The site on this target sets a mixed chemical problem. A helical face offers greasy and aromatic surface (Trp85, Met88, His92, Phe95), but acids (Asp81, Glu82) and a base (Arg89) are threaded through it, and beside it lies a C-terminal tail, Glu113 to Asn118, rich in exposed backbone. A binder has to cover the hydrophobic patches without stranding charges. The target is a Rap1a immunity protein domain-containing protein from Alphaproteobacteria, and the binder is an antibody Fv. Structures and changes in binding are all computed here; none is measured.

Target: MRSVLIAAIATAGITGAAQADNYKAMDLMSPCQEADNSARWGEAAETECEQYINGFVAALKATGNAGAGSMICPPEQNTPDEVRWAFMRWVHQDFSPRREMHASEALMETMKEAFPCN

Starting Fv, heavy chain (HC) then light chain (LC): VH: EVQLVESGGGLVKPGGSLKLSCTASGFTFSNYNMSWVRQTPEKRLEWVAFINSNGTKKYYPDTVKGRFTISRDNAENTLYLQMSSLKSEDTAIYYCAREPHYEFDYWGLGTTLTVSS VL: DIQMTQSPSSLSASLGGRVTITCKASQDIFKFVAWYQHKPGKGPRLLIHYTSKLQPGIPSRFSGSGSGRDYSFSISNLEPEDVATYYCLQSLVGYSFGAGTKLELK

Computed backbone of the complex, before any changes:
């Protein structure tokens, strides 16, 4: 179990641990709603929400899809917390269809709306 | 300490124009979304403009869309509200507000606009 | 547009007492509610965001709850400094404030 979990975490940093199970925006929503604001105040990201978001943002940067000269400029301060709140708000603005999107697709649309580059 | 200082309010006739300024200090201005919020003589609070941290997204309620323009100069730590085609209903105290989570966590003291004949 | 109907418009209570203010949204706002304190001559002060999350430095005698369209804000152990006008805010679609509740002490 631990070896499988470690391998799945390393692989899932790009696509998320539930890609085989169709991990939806509603599945990410629950841990994001339950997370506290500790990342806002400089504490390490410890929740499923924050870890998924950190993995998603890291994958965008590693593939050249985030940062200056690209479409998305992630926040530099409190990244997982700022993305978390933008994601929750974005999904709920059109909840019926957006809750059913794959979580990574909902995060991508969130980042385009909330954190575009100049 | 976070400080937001509004200026530029005054008395204007209907149809006139005015530009408000807000100078920010005590935080990294370019990391934050900003808004203008006004308080009417009836003591109601109304949001009037939003701008994201790098200025690429701006939003307005229908009551001011087309008449008000929010802008920012991140090098000067300054937020602006250009208002035109002013109406008596625009009479209010105008507050500059900072937005970390789509809420207004710090506000200035406000600057007063009066639109009167 | 999402309307926030805030009640009551004013109230008077005793030191050490408890008060509750309510806001009803015109549609589900999924807990995107904040509560503000406003005193004359000052800017509003954020007390609570996302229904129940206290801002840093805000005493725990302030509390919030609710879901769907119905939200409540309470102050326990009232102190003289709590004399103010209180506003709810929805932040899901644009921003809409309640009409405010003026709190006075007897």
């Amino acid at each position: 179990m631990r070896s499988v979990l470690i391998a799945a975490i390393a692989t899932a940093g790009i696509t998320g641990a539930a890609q085989a199970d169709n991990y939806k925006a509603m599945d990410l929503m629950s841990p994001c709603q339950e997370a506290d604001n500790s990342a806002r105040w400089g504490e390490a990201a410890e929740t499923e929400c924050e870890q998924y978001i950190n993995g998603f943002v890291a994958a965008l940067k590693a593939t050249g899809n985030a940062g200056a000269g690209s479409m998305i400029c992630p926040p530099e301060q409190n990244t997982p917390d700022e993305v978390r709140w933008a994601f929750m708000r974005w999904v709920h603005q059109d909840f019926s269809p957006r809750r059913e999107m794959h979580a990574s697709e909902a995060l991508m649309e969130t980042m385009k709306e909330a954190f575009p580059c100049n | 300490e976070v400080q937001l200082v509004e200026s530029g309010g005054g008395l204007v006739k209907p149809g006139g124009s005015l530009k408000l300024s807000c100078t920010a200090s005590g935080f990294t201005f370019s990391n934050y979304n900003m808004s203008w919020v006004r308080q009417t003589p009836e003591k109601r609070l109304e949001w009037v403009a939003f701008i994201n941290s790098n200025g690429t997204k701006k939003y307005y309620p229908d009551t001011v869309k087309g008449r008000f323009t929010i802008s920012r100069d991140n090098a000067e730590n300054t937020l602006y509200l250009q208002m035109s085609s002013l109406k008596s209903e625009d009479t209010a105290i105008y507050y500059c507000a900072r937005e970390p989570h789509y809420e207004f966590d710090y506000w200035g003291l406000g600057t007063t606009l009066t639109v009167s004949s | 547009d999402i309307q926030m109907t805030q009640s009551p418009s004013s109230l008077s209570a005793s030191l050490g007492g408890r008060v509750t203010i309510t806001c009803k949204a015109s549609q589900d706002i999924f807990k995107f509610v904040a509560w503000y304190q406003h005193k004359p001559g000052k800017g509003p002060r954020l007390l609570i965001h996302y229904t129940s999350k206290l801002q840093p430095g805000i005493p725990s005698r302030f509390s919030g709850s609710g879901s769907g369209r119905d939200y409540s804000f309470s102050i326990s152990n009232l102190e003289p400094e709590d004399v103010a006008t209180y506003y709810c805010l929805q932040s899901l679609v644009g921003y809409s404030f309640g009409a405010g509740t003026k709190l006075e002490l007897k």

Numbering runs sequentially along each chain. In the starting model, HC CDR2 lies along the target's tail, HC CDR3 reaches Trp85 and Arg89, and the LC covers the helix around Met88, His92 and Phe95.

The first mutant is HC Thr56Ile/Tyr102Trp. In the parent, Thr56 (CDR2) packs on target Asn118, and Tyr102 (CDR3) lies against Ala86 and Arg89. Predicted binding is essentially unchanged, and the parent stays. Ile56 now also reaches Pro116 and Cys117, and Trp102 adds Trp85 and Ala114, while LC Tyr50 lets go of Met88. The extra hydrophobic contact seems to buy nothing overall.

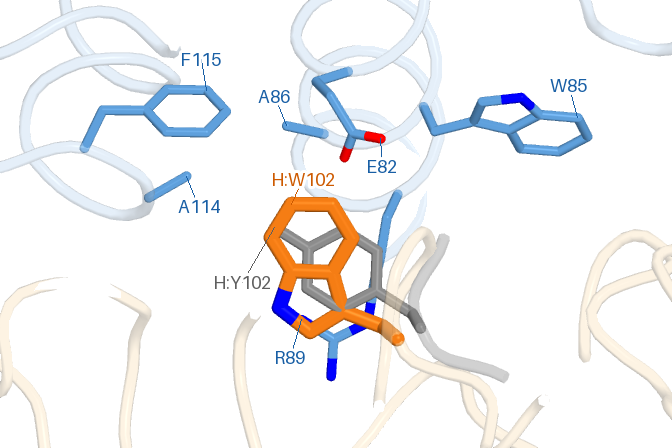
HC Tyr102Trp, with the old side chain in gray, the new one in orange and target residues including Trp85, Ala86 and Arg89 in blue. In every panel, a dashed line is a polar contact in that particular model; only those that persist from model to model count as bonds in the text.

Next comes HC Lys57Leu with LC Phe30Leu. Lys57 (CDR2) forms a salt bridge with target Glu113 and packs on Pro116; Phe30 (CDR1) packs on His92 and Phe95. The result is a large predicted loss, and the parent is kept. The model finds no reliable placement for this mutant, so its new contacts can't be read. Losing a charge pair at one end and an aromatic ring at the other could each contribute; the pair can't be separated.

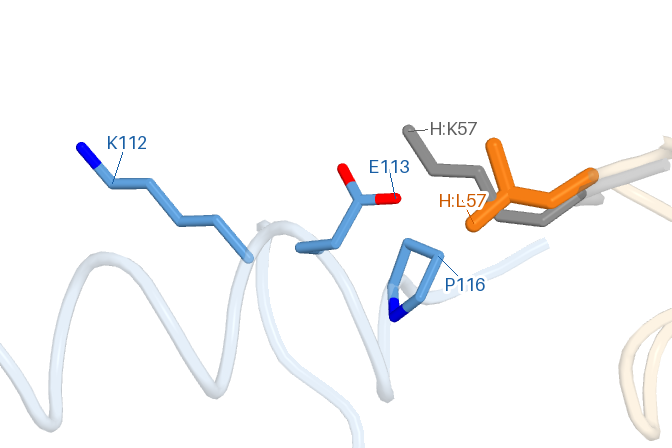
HC Lys57Leu, placed in the parent's pose, near target Lys112, Glu113 and Pro116.

HC Thr56Ser/Lys57Ile returns to the same CDR2 stretch, where Thr56 touches Asn118 and Lys57 holds Glu113 and Pro116. Predicted affinity is higher, and both substitutions enter the parent. Ser56 keeps its contact with Asn118. Ile57 gives up the salt bridge and packs on Ala114 and Pro116, and HC Tyr59 loses its hydrogen bond to Glu113. In return, the HC Asn54 backbone bonds to Asn118 and the LC Leu92 backbone to Arg89. A plausible reading is that an uncharged side chain suits the Ala114/Pro116 surface better than a lysine that must shed water.

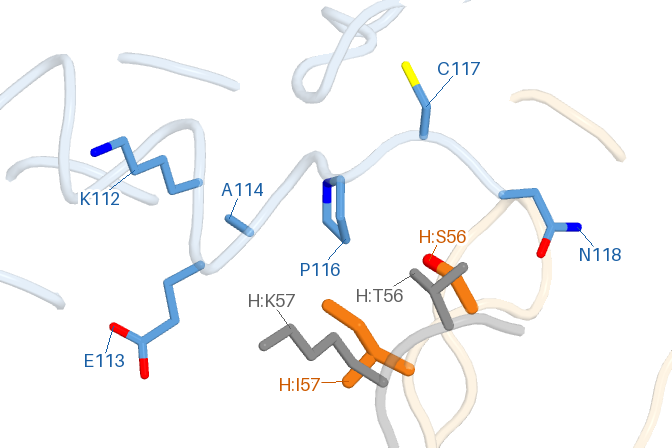
HC Thr56Ser and Lys57Ile beside target Glu113, Ala114, Pro116 and Asn118.

The following mutant joins HC Pro100Arg to LC Phe32Gly/Pro56Ser. Pro100 (CDR3) only grazes target Glu82, Phe32 (CDR1) packs on Met88, Arg89 and His92, and Pro56 (CDR2) has no lasting contact. Predicted binding is much weaker, so none of the three is retained. No dependable pose emerges. Glycine has no side chain to replace the Phe32 packing, which may explain part of the loss, though the other two changes remain possible contributors.

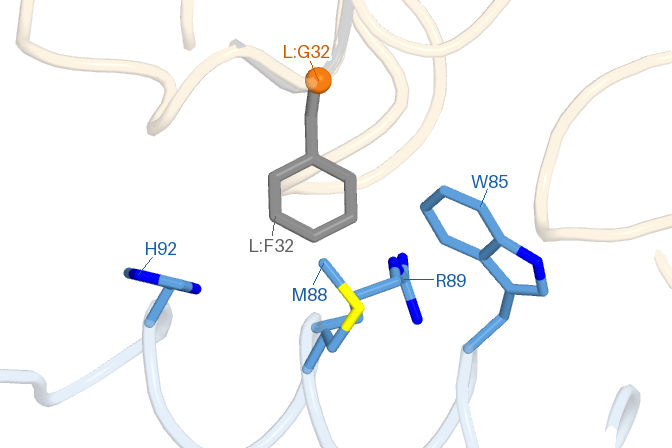
LC Phe32Gly, placed in the parent's pose, facing target Trp85, Met88, Arg89 and His92.

LC His49Val/Val93Trp alters a framework residue that packs on target Trp85 and a CDR3 residue with no steady contact. The pair is predicted to be strongly deleterious, and the parent stands. Again the model can't settle the complex. Valine lacks the aromatic ring of His49, and tryptophan is far bulkier than Val93; either could be at fault.

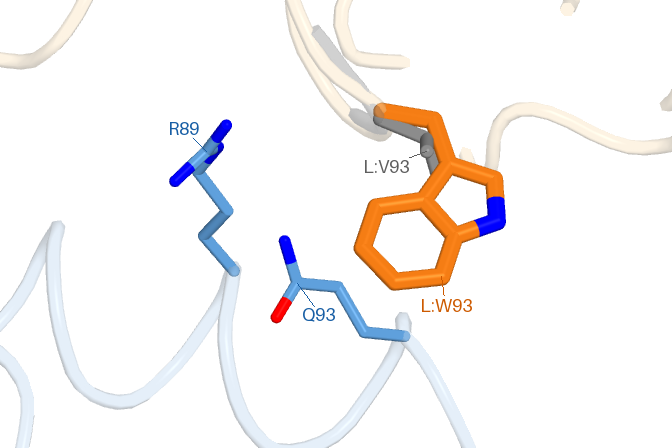
LC Val93Trp, placed in the parent's pose, near target Arg89 and Gln93.

Three CDR3 substitutions follow: HC Glu103Ser with LC Val93Ile/Gly94Leu. Glu103 and Val93 make no steady contact, and Gly94 only brushes Arg89. Predicted binding is improved, and all three are carried forward. The new residues themselves do little: Ser103 touches nothing, Ile93 grazes Gln93, and Leu94 still brushes Arg89. Elsewhere HC Tyr102 and LC Phe32 gain packing on Trp85, while HC Asn31 loses its packing on Gln77, Phe32 leaves His92, and LC Tyr50 drops its hydrogen bond to Gln33. These contacts don't clearly explain the gain.

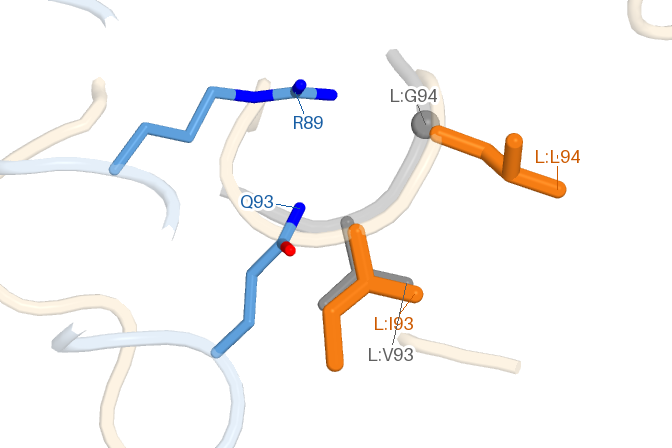
LC Val93Ile and Gly94Leu near target Arg89 and Gln93.

HC Ser56Asn/Ile57Lys puts lysine back at 57. In the parent, Ser56 packs on Asn118 and Ile57 on Ala114 and Pro116. The outcome is a predicted loss, and the parent keeps Ser56 and Ile57. Yet the mutant gains polar contacts: Asn56 bonds to the backbone of Cys117 and packs on Pro116, Cys117 and Asn118, Lys57 regains its salt bridge with Glu113, and Tyr59 bonds to Glu113 again. Asn54 loses its backbone bond to Asn118. The cost of burying polar groups may outweigh these gains.

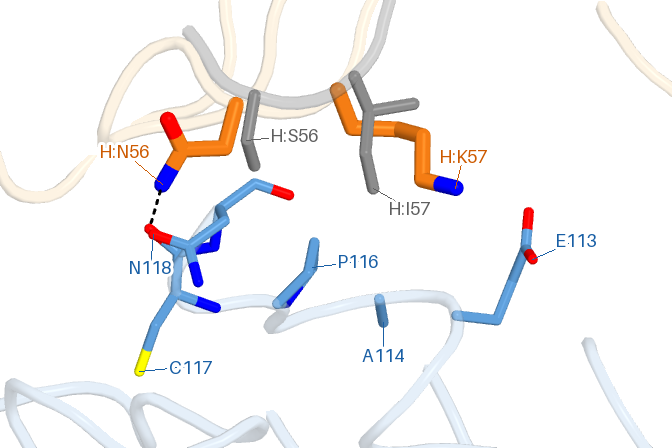
HC Ser56Asn and Ile57Lys beside target Glu113, Pro116, Cys117 and Asn118.

The next mutant carries HC Tyr102Phe with LC Phe30Tyr/Ser91Asn. Tyr102 packs on Trp85, Ala86 and Arg89, Phe30 on His92 and Phe95, and the Ser91 backbone bonds to Arg89. Predicted affinity is far lower, and the parent is unaltered. Phe102 keeps only Arg89, Tyr30 keeps only His92, and Asn91 preserves its backbone bond. HC Ser56 and Ile57 and LC Lys53 also lose contacts. Thinner packing fits the loss, but no single substitution can be blamed.

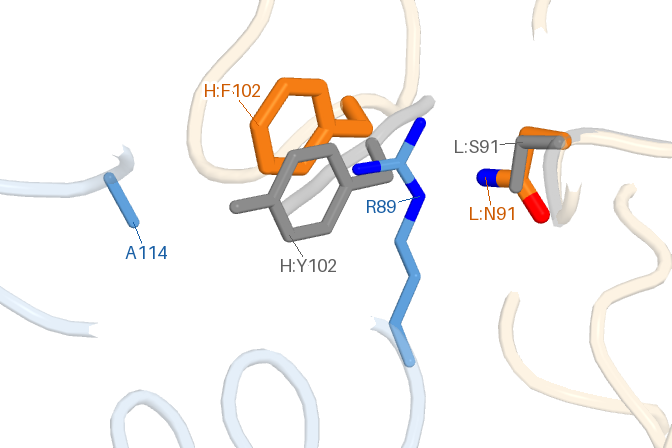
HC Tyr102Phe and LC Ser91Asn near target Arg89 and Ala114.

HC Ser53Arg/Pro100Leu changes two residues that do little in the parent: Ser53 (CDR2) has no steady contact, and Pro100 just grazes Glu82. A predicted gain follows, and both substitutions join the parent. Arg53 forms a salt bridge with Glu82 and packs on Phe115, while Leu100 finds no steady partner and Ile57 gives up Ala114. The new pairing of opposite charges is the likeliest source of the gain, although Leu100 isn't tested separately.

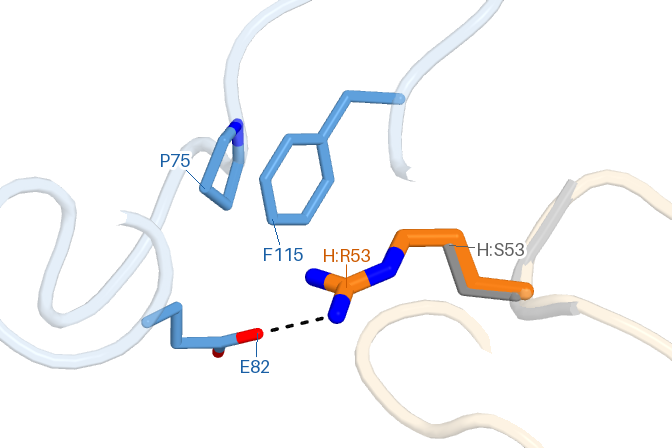
HC Ser53Arg near target Pro75, Glu82 and Phe115.

HC Ile57Leu is now combined with LC Phe32Ser/Tyr50His. Ile57 packs on Pro116, Phe32 on Trp85, Met88 and Arg89, and Tyr50 (CDR2) on Trp85. Predicted binding is greatly reduced, and the parent remains. The mutant has no trustworthy pose. Serine is too small and polar to replace the Phe32 ring, a reasonable but unisolated cause.

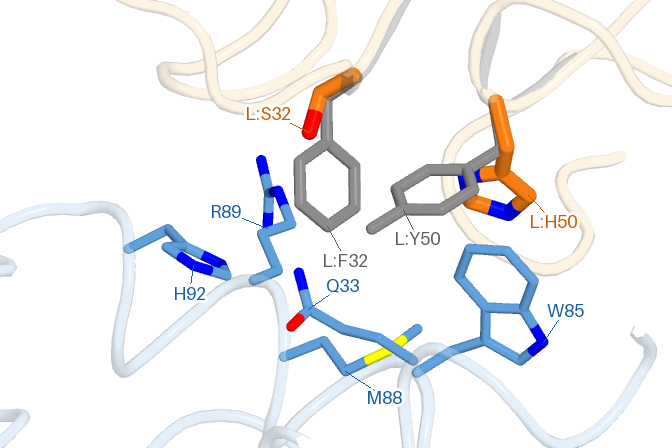
LC Phe32Ser and Tyr50His, placed in the parent's pose, near target Gln33, Trp85, Met88 and His92.

HC His101Asn comes with LC Phe30Leu/Lys53Arg. His101 (CDR3) hydrogen-bonds to Asp81 and Trp85 and packs on Trp85; Phe30 packs on His92 and Phe95; LC Lys53 (CDR2) packs on Asp36 and Trp85. This is a large predicted loss, and nothing is adopted. The whole pose shifts. Asn101 retains only Trp85 packing, Leu30 touches Gln33, Met88 and His92, and LC Arg53 gains a salt bridge with Asp36 but sits near the like-charged Arg84. Meanwhile HC Arg53 loses Glu82, and the side-chain bonds of Asn31 to Gln77 and Asn54 to Pro116 disappear. One new charge pair apparently can't repay that.

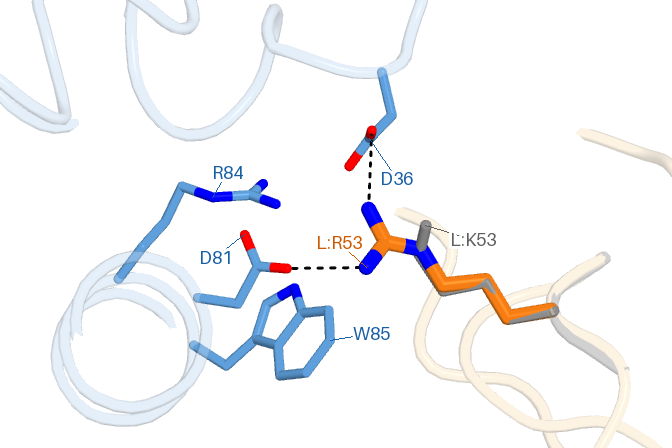
LC Lys53Arg near target Asp36, Asp81, Arg84 and Trp85.

A smaller combination, HC Ile57Leu with LC Phe30Leu, again concerns the Pro116 contact and the His92/Phe95 contact. Together they are predicted to be strongly deleterious, so Ile57 and Phe30 stay. Leu57 moves to Glu113, and Leu30 keeps His92 but not Phe95. HC Arg53 swaps its Glu82 salt bridge for packing on Pro116, and Asn31 and Asn54 lose their side-chain bonds, though His101 gains one to Glu82. The lost polar contacts offer a likely reason.

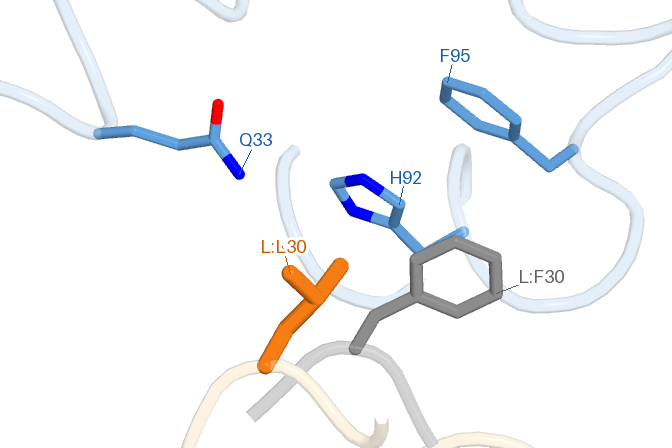
LC Phe30Leu near target Gln33, His92 and Phe95.

HC Arg53Tyr with LC Phe30Leu/Ser91Tyr removes the Arg53 partner of Glu82 and Phe115, the Phe30 ring on His92 and Phe95, and the small Ser91, whose backbone bonds to Arg89. Predicted affinity drops sharply; the parent holds. No reliable pose is available. Neutral tyrosine can't replace arginine's salt bridge, but the contributions of the three changes remain unresolved.

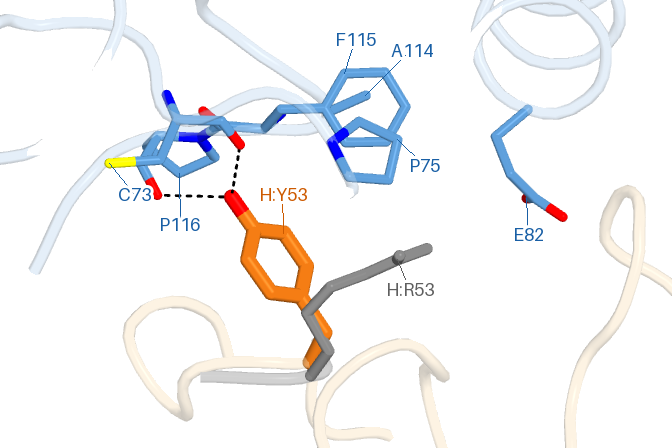
HC Arg53Tyr near target Glu82, Ala114, Phe115 and Pro116.

HC Ile57Leu/Tyr59Leu and LC Phe32Lys form the next mutant. Ile57 packs on Pro116, Tyr59 (CDR2) barely meets Glu113, and Phe32 covers Trp85, Met88 and Arg89. Predicted binding is far weaker, and the parent is retained. The complex isn't confidently placed. A lysine at 32 would bring positive charge towards Arg89 in place of an aromatic ring, a plausible liability.

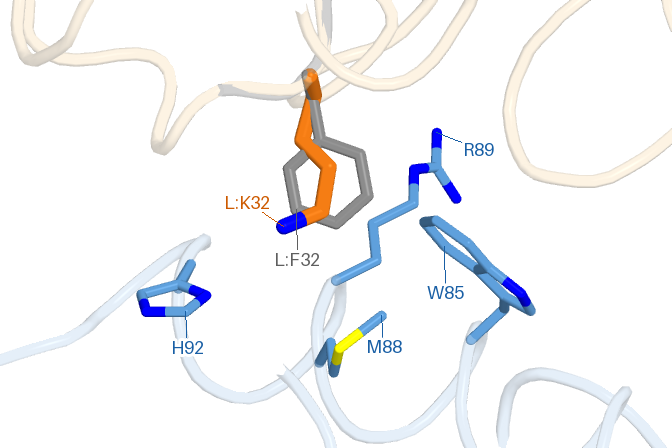
LC Phe32Lys, placed in the parent's pose, near target Trp85, Met88, Arg89 and His92.

HC Asn54Lys/Ser56Arg/Tyr102Leu changes three contacting residues. Asn54 packs on Asn118 and bonds to it through its backbone, while its side chain bonds to the Pro116 backbone; Ser56 packs on Asn118; Tyr102 packs on Trp85, Ala86 and Arg89. The mutant shows a predicted loss, and the parent is unchanged. Lys54 only skims Cys73, Pro116 and Cys117, Arg56 still packs on Asn118, and Leu102 loses Ala86. The missing Asn54 hydrogen bonds probably matter, though Leu102 may contribute.

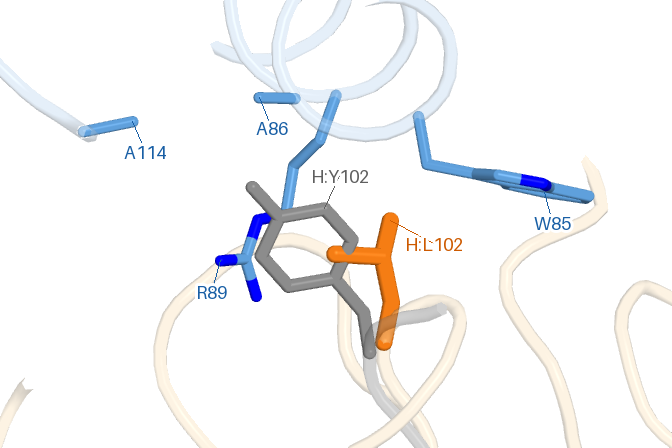
HC Tyr102Leu near target Trp85, Ala86, Arg89 and Ala114.

The best design is therefore the parent carrying HC Ser53Arg, Thr56Ser, Lys57Ile, Pro100Leu and Glu103Ser with LC Val93Ile and Gly94Leu. Its predicted binding is far stronger than the starting Fv's, and its modelled interface is confident.

Final Fv, HC then LC: VH: EVQLVESGGGLVKPGGSLKLSCTASGFTFSNYNMSWVRQTPEKRLEWVAFINRNGSIKYYPDTVKGRFTISRDNAENTLYLQMSSLKSEDTAIYYCARELHYSFDYWGLGTTLTVSS VL: DIQMTQSPSSLSASLGGRVTITCKASQDIFKFVAWYQHKPGKGPRLLIHYTSKLQPGIPSRFSGSGSGRDYSFSISNLEPEDVATYYCLQSLILYSFGAGTKLELK

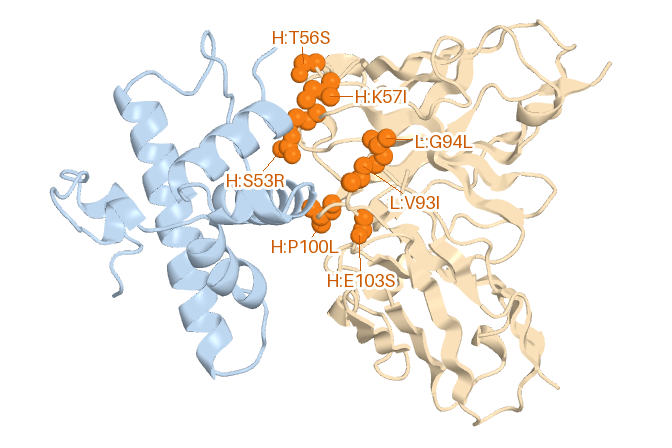
The whole final complex, with the target in pale blue, the binder in pale orange and the side chains changed from the start as orange spheres.

What the predictions favor is a binder that matches each part of this surface separately. Along the tail, HC 57 favors isoleucine on Pro116: lysine fares worse despite its salt bridge, though residue 56 changes alongside it, and leucine appears only in losing combinations. HC 54 favors asparagine, which bonds to the tail, and HC 56 tolerates a small serine. At HC 53, arginine can pair with Glu82. Around Trp85 and Arg89, HC 102 wants a broad aromatic: tryptophan is roughly neutral, while phenylalanine and leucine occur only in losing mutants. HC His101 adds polar contacts to Asp81 and Trp85. On the LC, Phe30 and Phe32 supply aromatic cover for the helix, and every mutant that replaces either one loses heavily, always with other changes present. His49 and Tyr50 support Trp85, and Ser91 is best left small. The things to avoid are trimming those aromatic rings, placing lysine at LC 32, and adding polar contacts at the tail on the assumption that more bonds mean higher predicted affinity. Since most substitutions are tested together, these are preferences to test one at a time, not settled rules.